Shaping a nanobody against the copper chaperone CopZ

The target is CopZ from Maribacter, a copper chaperone. The site considered here consists mainly of a helix and a neighbouring strand.

The target sequence, possibly one domain of the protein: MKIKALTLLLFIAFISCNSSKKSISSSDKTIVATTNNTAIILIEGMACQEGCANKIQTNLLQIDGIEEATISYEKAKGEVVFNPNKVSSETILKTITNTKVKDYVYTIKNVEIKK

The starting nanobody, 126 residues long: QVQLQESGGGLVQAGGSLTLSCAVSGLISTVKDVGWFRQAPGKEREFVAAIRSANSNTYYTDSVKGRFTISRDNAKNTVFLQMNSLKPEDTAVYYCAAALEALSRSQFRPDKFDYWGQGTQVTVSS

Predicted starting complex, target first:
């Protein structure tokens, strides 16, 4: 009985993180009305950040319906936030594979869509 | 190649309004993003707002959302920063900058912008 009560106090110490600071982040009161999807895309064939990844990113960010796009050479990955009513995931993938930089060939290894 | 010229800075009382202008000239078709940055004395240059040339999408740092509006005049190659409800902490030199690649939100940093204006002083008195 007393030993189990002491163990319960140790669990309380784990719960006493500074989570009270999270309530200060309530500045998100401006919620986006439209629902966007996120595509996580594994991309093969990029040779560097500046030549390959940045060009793919620039081409994506100019498409109507793309809210955000980050293409990382280091992670071999693209993360694209898009409005599925304006642009399809297929258009996103074709934009990646059709990007022209010298003789490089970009291929899609995997796609995960999160709603 | 690309030249940027700011205007419209000045002294204004807290709660007041001011409009900054950035005239963009040169190889303007190469510009993908135009941004406003500001630098207060003793502080680093910080992102304020950006507008994307291709689709006019706008981006703001949190401290100016709802008070500042970035816009563009399609015919005059001019980007505007409308600043309302000004506070003393908005006092800074404001810089216009241009990027030749479209940037993600996390990339709105000074080292990602290729061309810079001379800056215009904004002073907000209490």

All structures and effects on binding here are computed predictions, presumably reasonable but never measured. Numbering runs sequentially along each chain and follows no antibody scheme.

At the start, the binder's CDR3 loop spans both parts of the site. Its Glu101 hydrogen-bonds to target Asn54, and its Gln107 to target Gln57. Its Ala102 makes backbone hydrogen bonds to target Gln57 and Thr58 while resting against Thr58 and Leu61, and its Arg105 reaches the strand. Binder Lys32 in CDR1 and Arg52 and Ala54 in CDR2 lean on the helix.

With Arg105Tyr, the binder is predicted to grip the target far worse. Arginine forms a salt bridge with target Glu67 and a backbone hydrogen bond to Glu68, whereas the tyrosine candidate cannot be placed reliably. Losing a positive charge beside this acidic strand is a plausible cause.

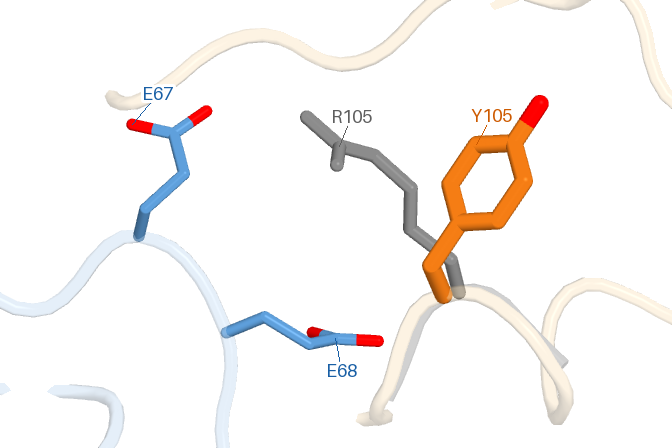
Arg105Tyr beside target Glu67 and Glu68, with the old side chain gray, the new one orange and target residues blue. Throughout, dashed lines are the polar contacts of just the one model drawn; only those that persist from model to model count as bonds in the text.

It would seem that Glu101His leaves predicted affinity higher. The hydrogen bond to target Asn54 gives way to packing, and the binder shifts. Its Ser104 gains hydrogen bonds to target Glu68 and the Ala69 backbone, while its Arg52 leaves target Leu61. The benefit may come from the ring, the lost negative charge or the new seating. This candidate becomes the running best.

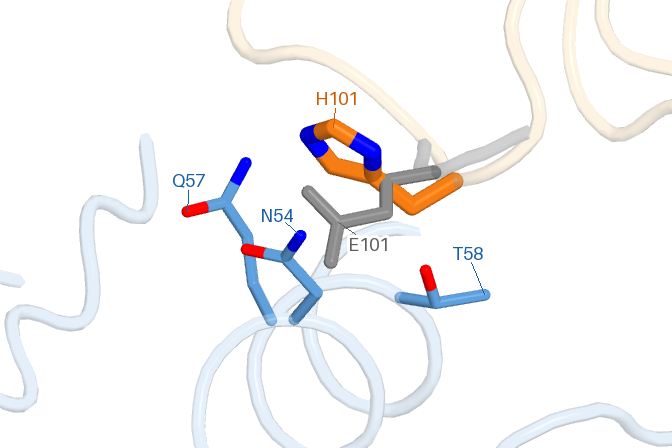
Glu101His near target Asn54, Gln57 and Thr58, with the old binder laid onto the new pose.

When Leu103Phe is introduced, the modelled complex is weaker. Leucine only grazes target Gln57 and Leu61, while phenylalanine lies against target Asn54. The binder moves and its Gln107 loses the hydrogen bond to target Gln57, which may cost more than the new packing repays.

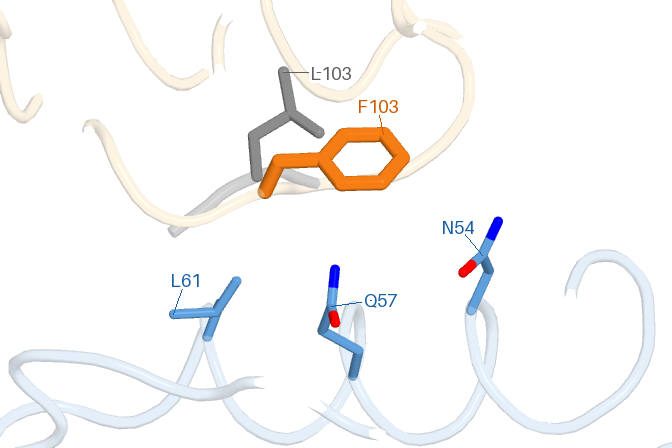
Leu103Phe with target Asn54, Gln57 and Leu61.

The Gln107Lys candidate is computed to be a far worse binder than the running best. Glutamine hydrogen-bonds to target Gln57, and with lysine no dependable pose emerges. An amide can both donate and accept hydrogen bonds, so lysine, a charged donor, may be a poor partner here.

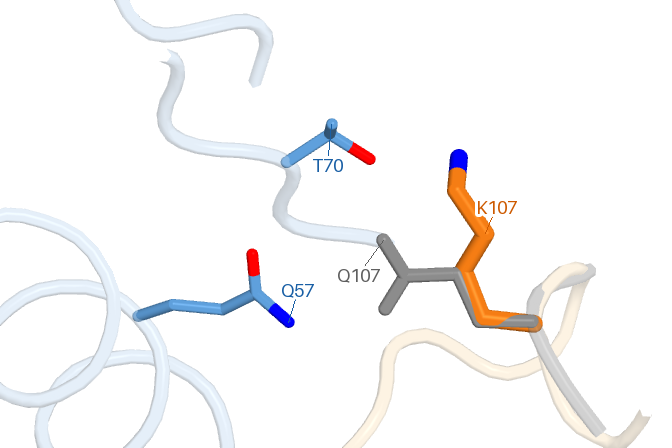
Gln107Lys laid onto the earlier pose, near target Gln57 and Thr70.

With Lys32Tyr/His101Thr/Gln107Thr, the expected grip is far worse. The original residues respectively brush target Thr58, lie against Asn54 and hydrogen-bond to Gln57. Their replacements cannot be located with confidence. Threonine may be too short to bridge from binder position 107, but the three changes cannot be judged separately.

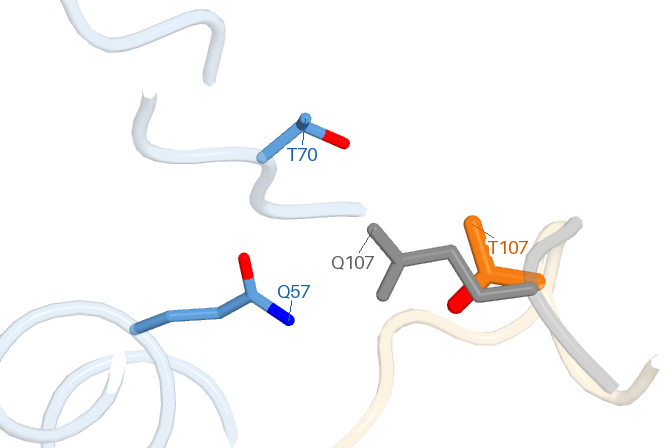
Gln107Thr laid onto the earlier pose, near target Gln57 and Thr70.

It would seem that Ala54Gly/Leu100Lys/His101Gln leaves computed affinity lower. In a shifted pose, binder position 54 keeps only faint contact with target Gln62, and glutamine takes over histidine's packing against target Asn54. Lysine forms a salt bridge with target Glu50 where leucine has no lasting partner. A new salt bridge thus does not guarantee a better design.

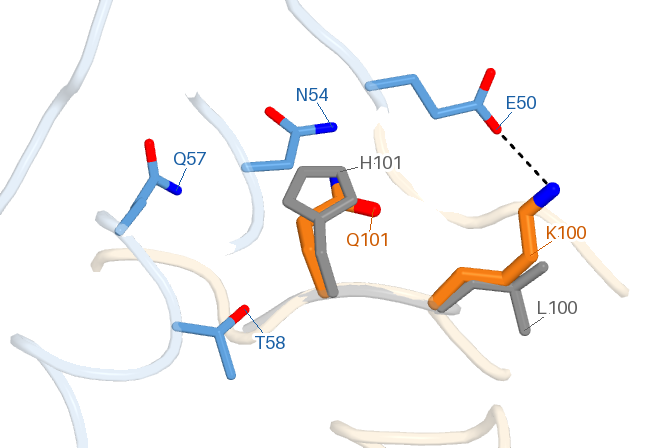
His101Gln and Leu100Lys with target Glu50, Asn54, Gln57 and Thr58.

When Ala54Gly is introduced alone, the predicted complex is tighter. Removing the methyl group reduces contact with target Gln62, so direct contacts do not explain the gain. The pose shifts, and glycine's flexibility may let CDR2 settle more comfortably. The previous loss therefore seems to involve one or both accompanying changes. The running best now carries Ala54Gly/Glu101His.

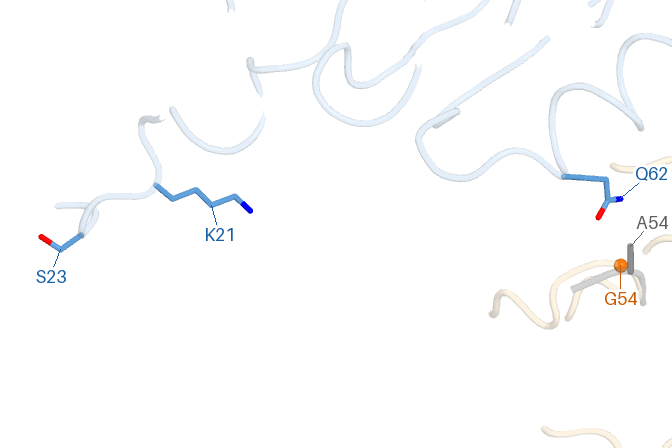
Ala54Gly with target Lys21, Ser23 and Gln62.

The Arg52Lys/Asn55Gln/Ser106Leu candidate is predicted to bind far worse than the running best. Before the changes, binder Arg52 again rests on target Leu61, binder Asn55 hydrogen-bonds to that residue's backbone, and binder Ser106 holds target Glu68 through both backbone and side chain. Afterwards the arrangement is uncertain. Leucine lacks serine's hydroxyl, though any of the three changes could be responsible.

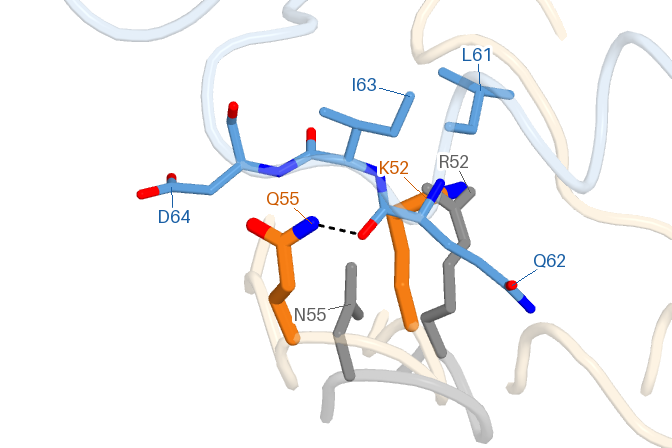
Asn55Gln and Arg52Lys near target Leu61, Gln62, Ile63 and Asp64.

With His101Tyr, the modelled binder grips the target about the same. Histidine at this stage both hydrogen-bonds to target Asn54 and packs against it. Tyrosine keeps only the packing, and binder Ser106 loses its backbone bond to target Glu68. One ring can apparently stand in for another, but the running best keeps histidine.

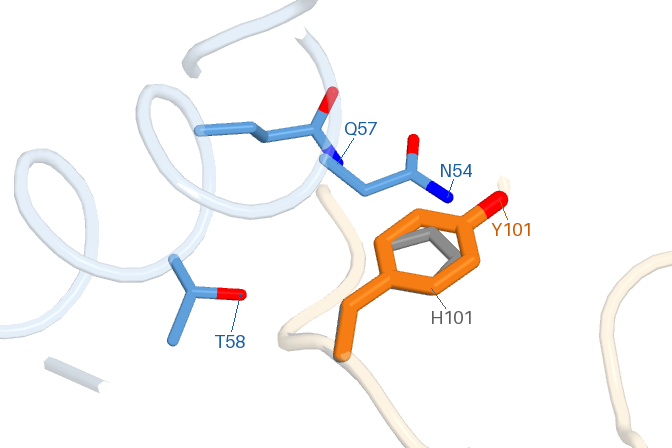
His101Tyr near target Asn54, Gln57 and Thr58, with the old binder laid onto the new pose.

It would seem that Ser106Trp leaves predicted affinity much lower. Tryptophan lies against target Glu68 and hydrogen-bonds to Thr70, and binder Arg105 gains contact with target Glu68. However, the hydrogen bonds from binder Ser104 and Ser106 to that glutamate disappear. Bulk appears to be a poor substitute for small hydroxyls around this carboxylate.

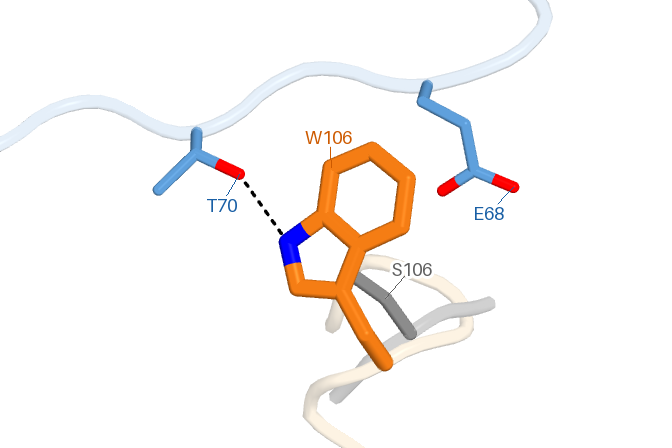
Ser106Trp beside target Glu68 and Thr70.

When Leu103Met is introduced, the computed complex is far weaker. Both side chains merely skim target Gln57 and Leu61. Binder Ser106 loses its backbone bond to target Glu68, but that also happens harmlessly with His101Tyr, so the contacts leave this large drop unexplained.

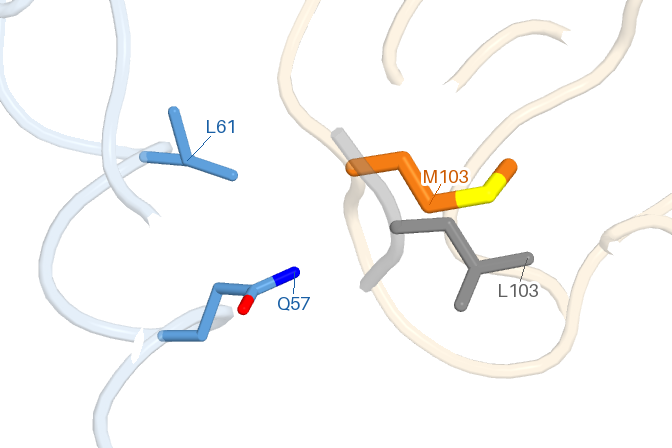
Leu103Met beside target Gln57 and Leu61.

The His101Asp candidate is expected to be a worse binder than the running best. Aspartate preserves both kinds of contact with target Asn54. Along the strand, however, binder Ser104 loses its bonds to target Glu68 and Ala69, and binder Arg105 replaces Ser106 in backbone bonding to target Glu68. As with the starting glutamate, an acid here seems to seat the loop less favorably.

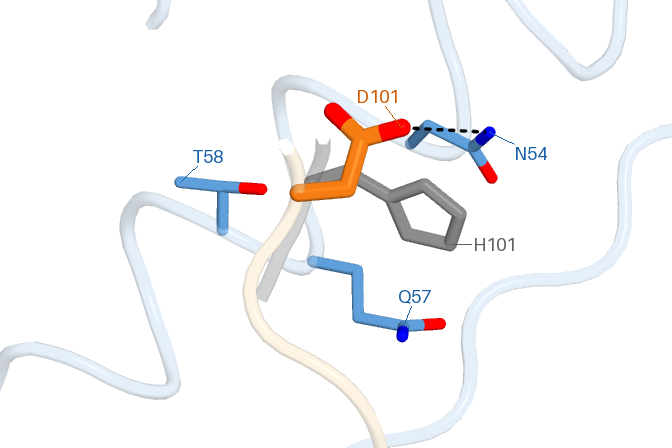
His101Asp with target Asn54, Gln57 and Thr58.

With Arg52Tyr, the binder is predicted to hold the target far worse. Arginine lies against target Leu61, and the tyrosine candidate has no trustworthy placement. A long, flexible side chain may fit this end of the helix in a way that a rigid ring cannot.

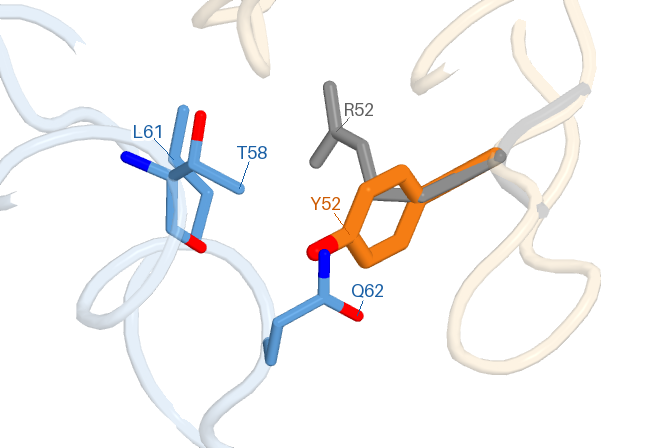
Arg52Tyr laid onto the earlier pose, near target Thr58, Leu61 and Gln62.

It would seem that Asn55Trp leaves modelled affinity far lower. Asparagine's hydrogen bond to the backbone of target Leu61 is exchanged for packing against Gln62. The small amide probably anchors CDR2 more precisely than a large ring lying on a polar surface.

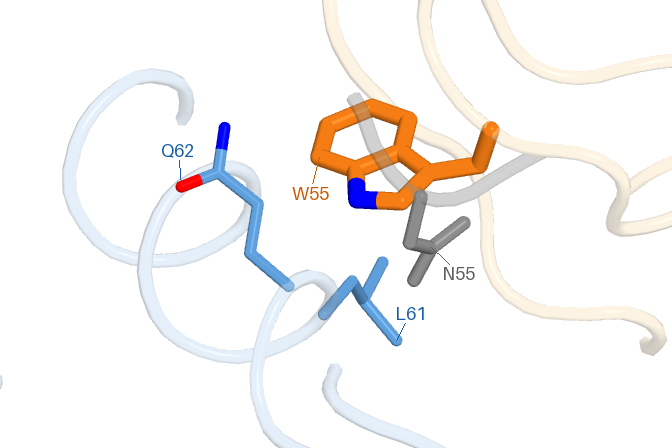
Asn55Trp beside target Leu61 and Gln62.

When Gly54Asn/His101Tyr/Ala102Gly is introduced, the predicted complex is much weaker. Asparagine increases contact with target Gln62, and tyrosine packs against target Asn54 without histidine's hydrogen bond. Binder Gly102 keeps the backbone bonds to target Gln57 and Thr58 but loses alanine's packing against Thr58 and Leu61. Since His101Tyr alone is neutral, suspicion falls on the missing methyl, the larger residue at binder position 54, or both.

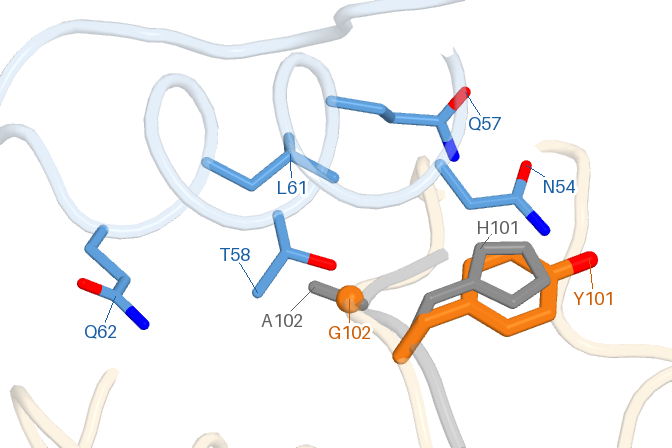
Ala102Gly and His101Tyr with target Asn54, Gln57, Thr58, Leu61 and Gln62.

The Lys32Asn/Ser53Leu/His101Tyr candidate is computed to be a better binder than the running best. Tyrosine gives up histidine's hydrogen bond to target Asn54, but now bonds to the backbone of target Glu50 and lies against Asn54 and Lys55. Lysine's packing against target Thr58 fades to a light touch by asparagine on Thr58 and Gln62. Binder position 53 has no stable contact either way. Because tyrosine alone gives no gain, one or both partners may help position it. All three changes are carried forward.

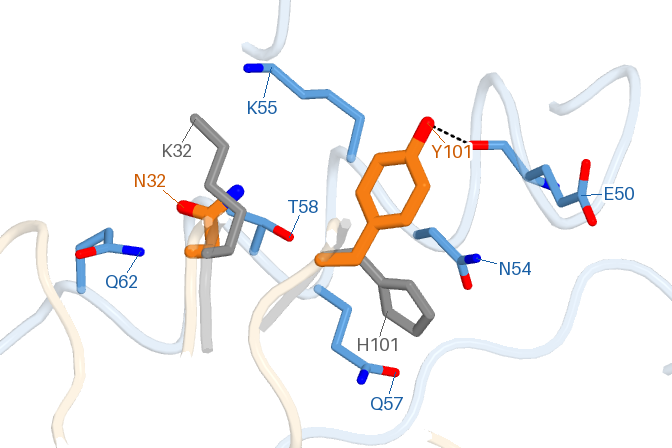
His101Tyr and Lys32Asn with target Glu50, Asn54, Lys55, Thr58 and Gln62.

With Leu103Phe on this background, the predicted grip is about the same. Phenylalanine brushes target Asn54 as well as leucine's neighbours, Gln57 and Leu61. As the pose shifts, binder Asn32 gains packing against target Thr58, and binder Tyr101 against target Glu50. These gains may offset the lost hydrogen bonds from binder Gln107 and the Ser106 backbone. The same change is unfavorable earlier, so context matters. Leucine stays.

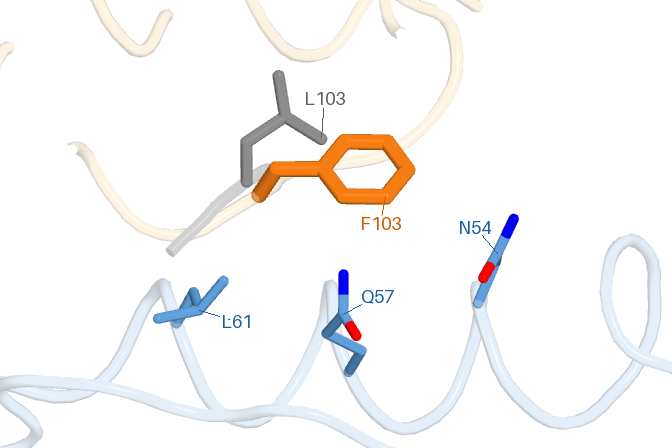
Leu103Phe near target Asn54, Gln57 and Leu61.

The best design overall carries Lys32Asn/Ser53Leu/Ala54Gly/Glu101Tyr. It is predicted to bind far better than the start, and its interface is modelled with confidence.

Its sequence: QVQLQESGGGLVQAGGSLTLSCAVSGLISTVNDVGWFRQAPGKEREFVAAIRLGNSNTYYTDSVKGRFTISRDNAKNTVFLQMNSLKPEDTAVYYCAAALYALSRSQFRPDKFDYWGQGTQVTVSS

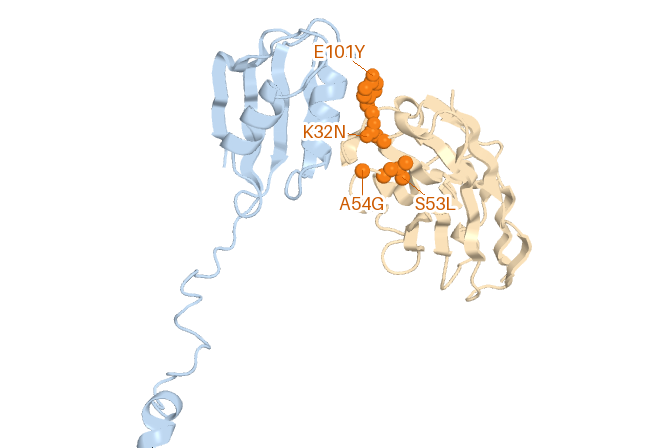
The whole final complex, with the target pale blue, the binder pale orange and side chains that differ from the start as orange spheres.

Along the target helix, the predictions favor a ring at binder position 101 against target Asn54, either histidine or, alongside binder Asn32 and Leu53, tyrosine. They also favor keeping binder Ala102, whose methyl meets target Thr58 and Leu61, and binder Gln107, whose amide pairs with target Gln57. On the strand, they favor small hydroxyls at binder positions 104 and 106 around target Glu68. In CDR2 they favor glycine at 54, with Arg52 and Asn55, which in the best design bond to the backbones of target Leu61 and Gln62 respectively.

The predictions argue against acids at binder position 101, methionine at 103, lysine at 107, tyrosine at 52 or 105, and tryptophan at 55 or 106. On this largely polar site, they generally favor preserving hydrogen bonds over trading them for bulk.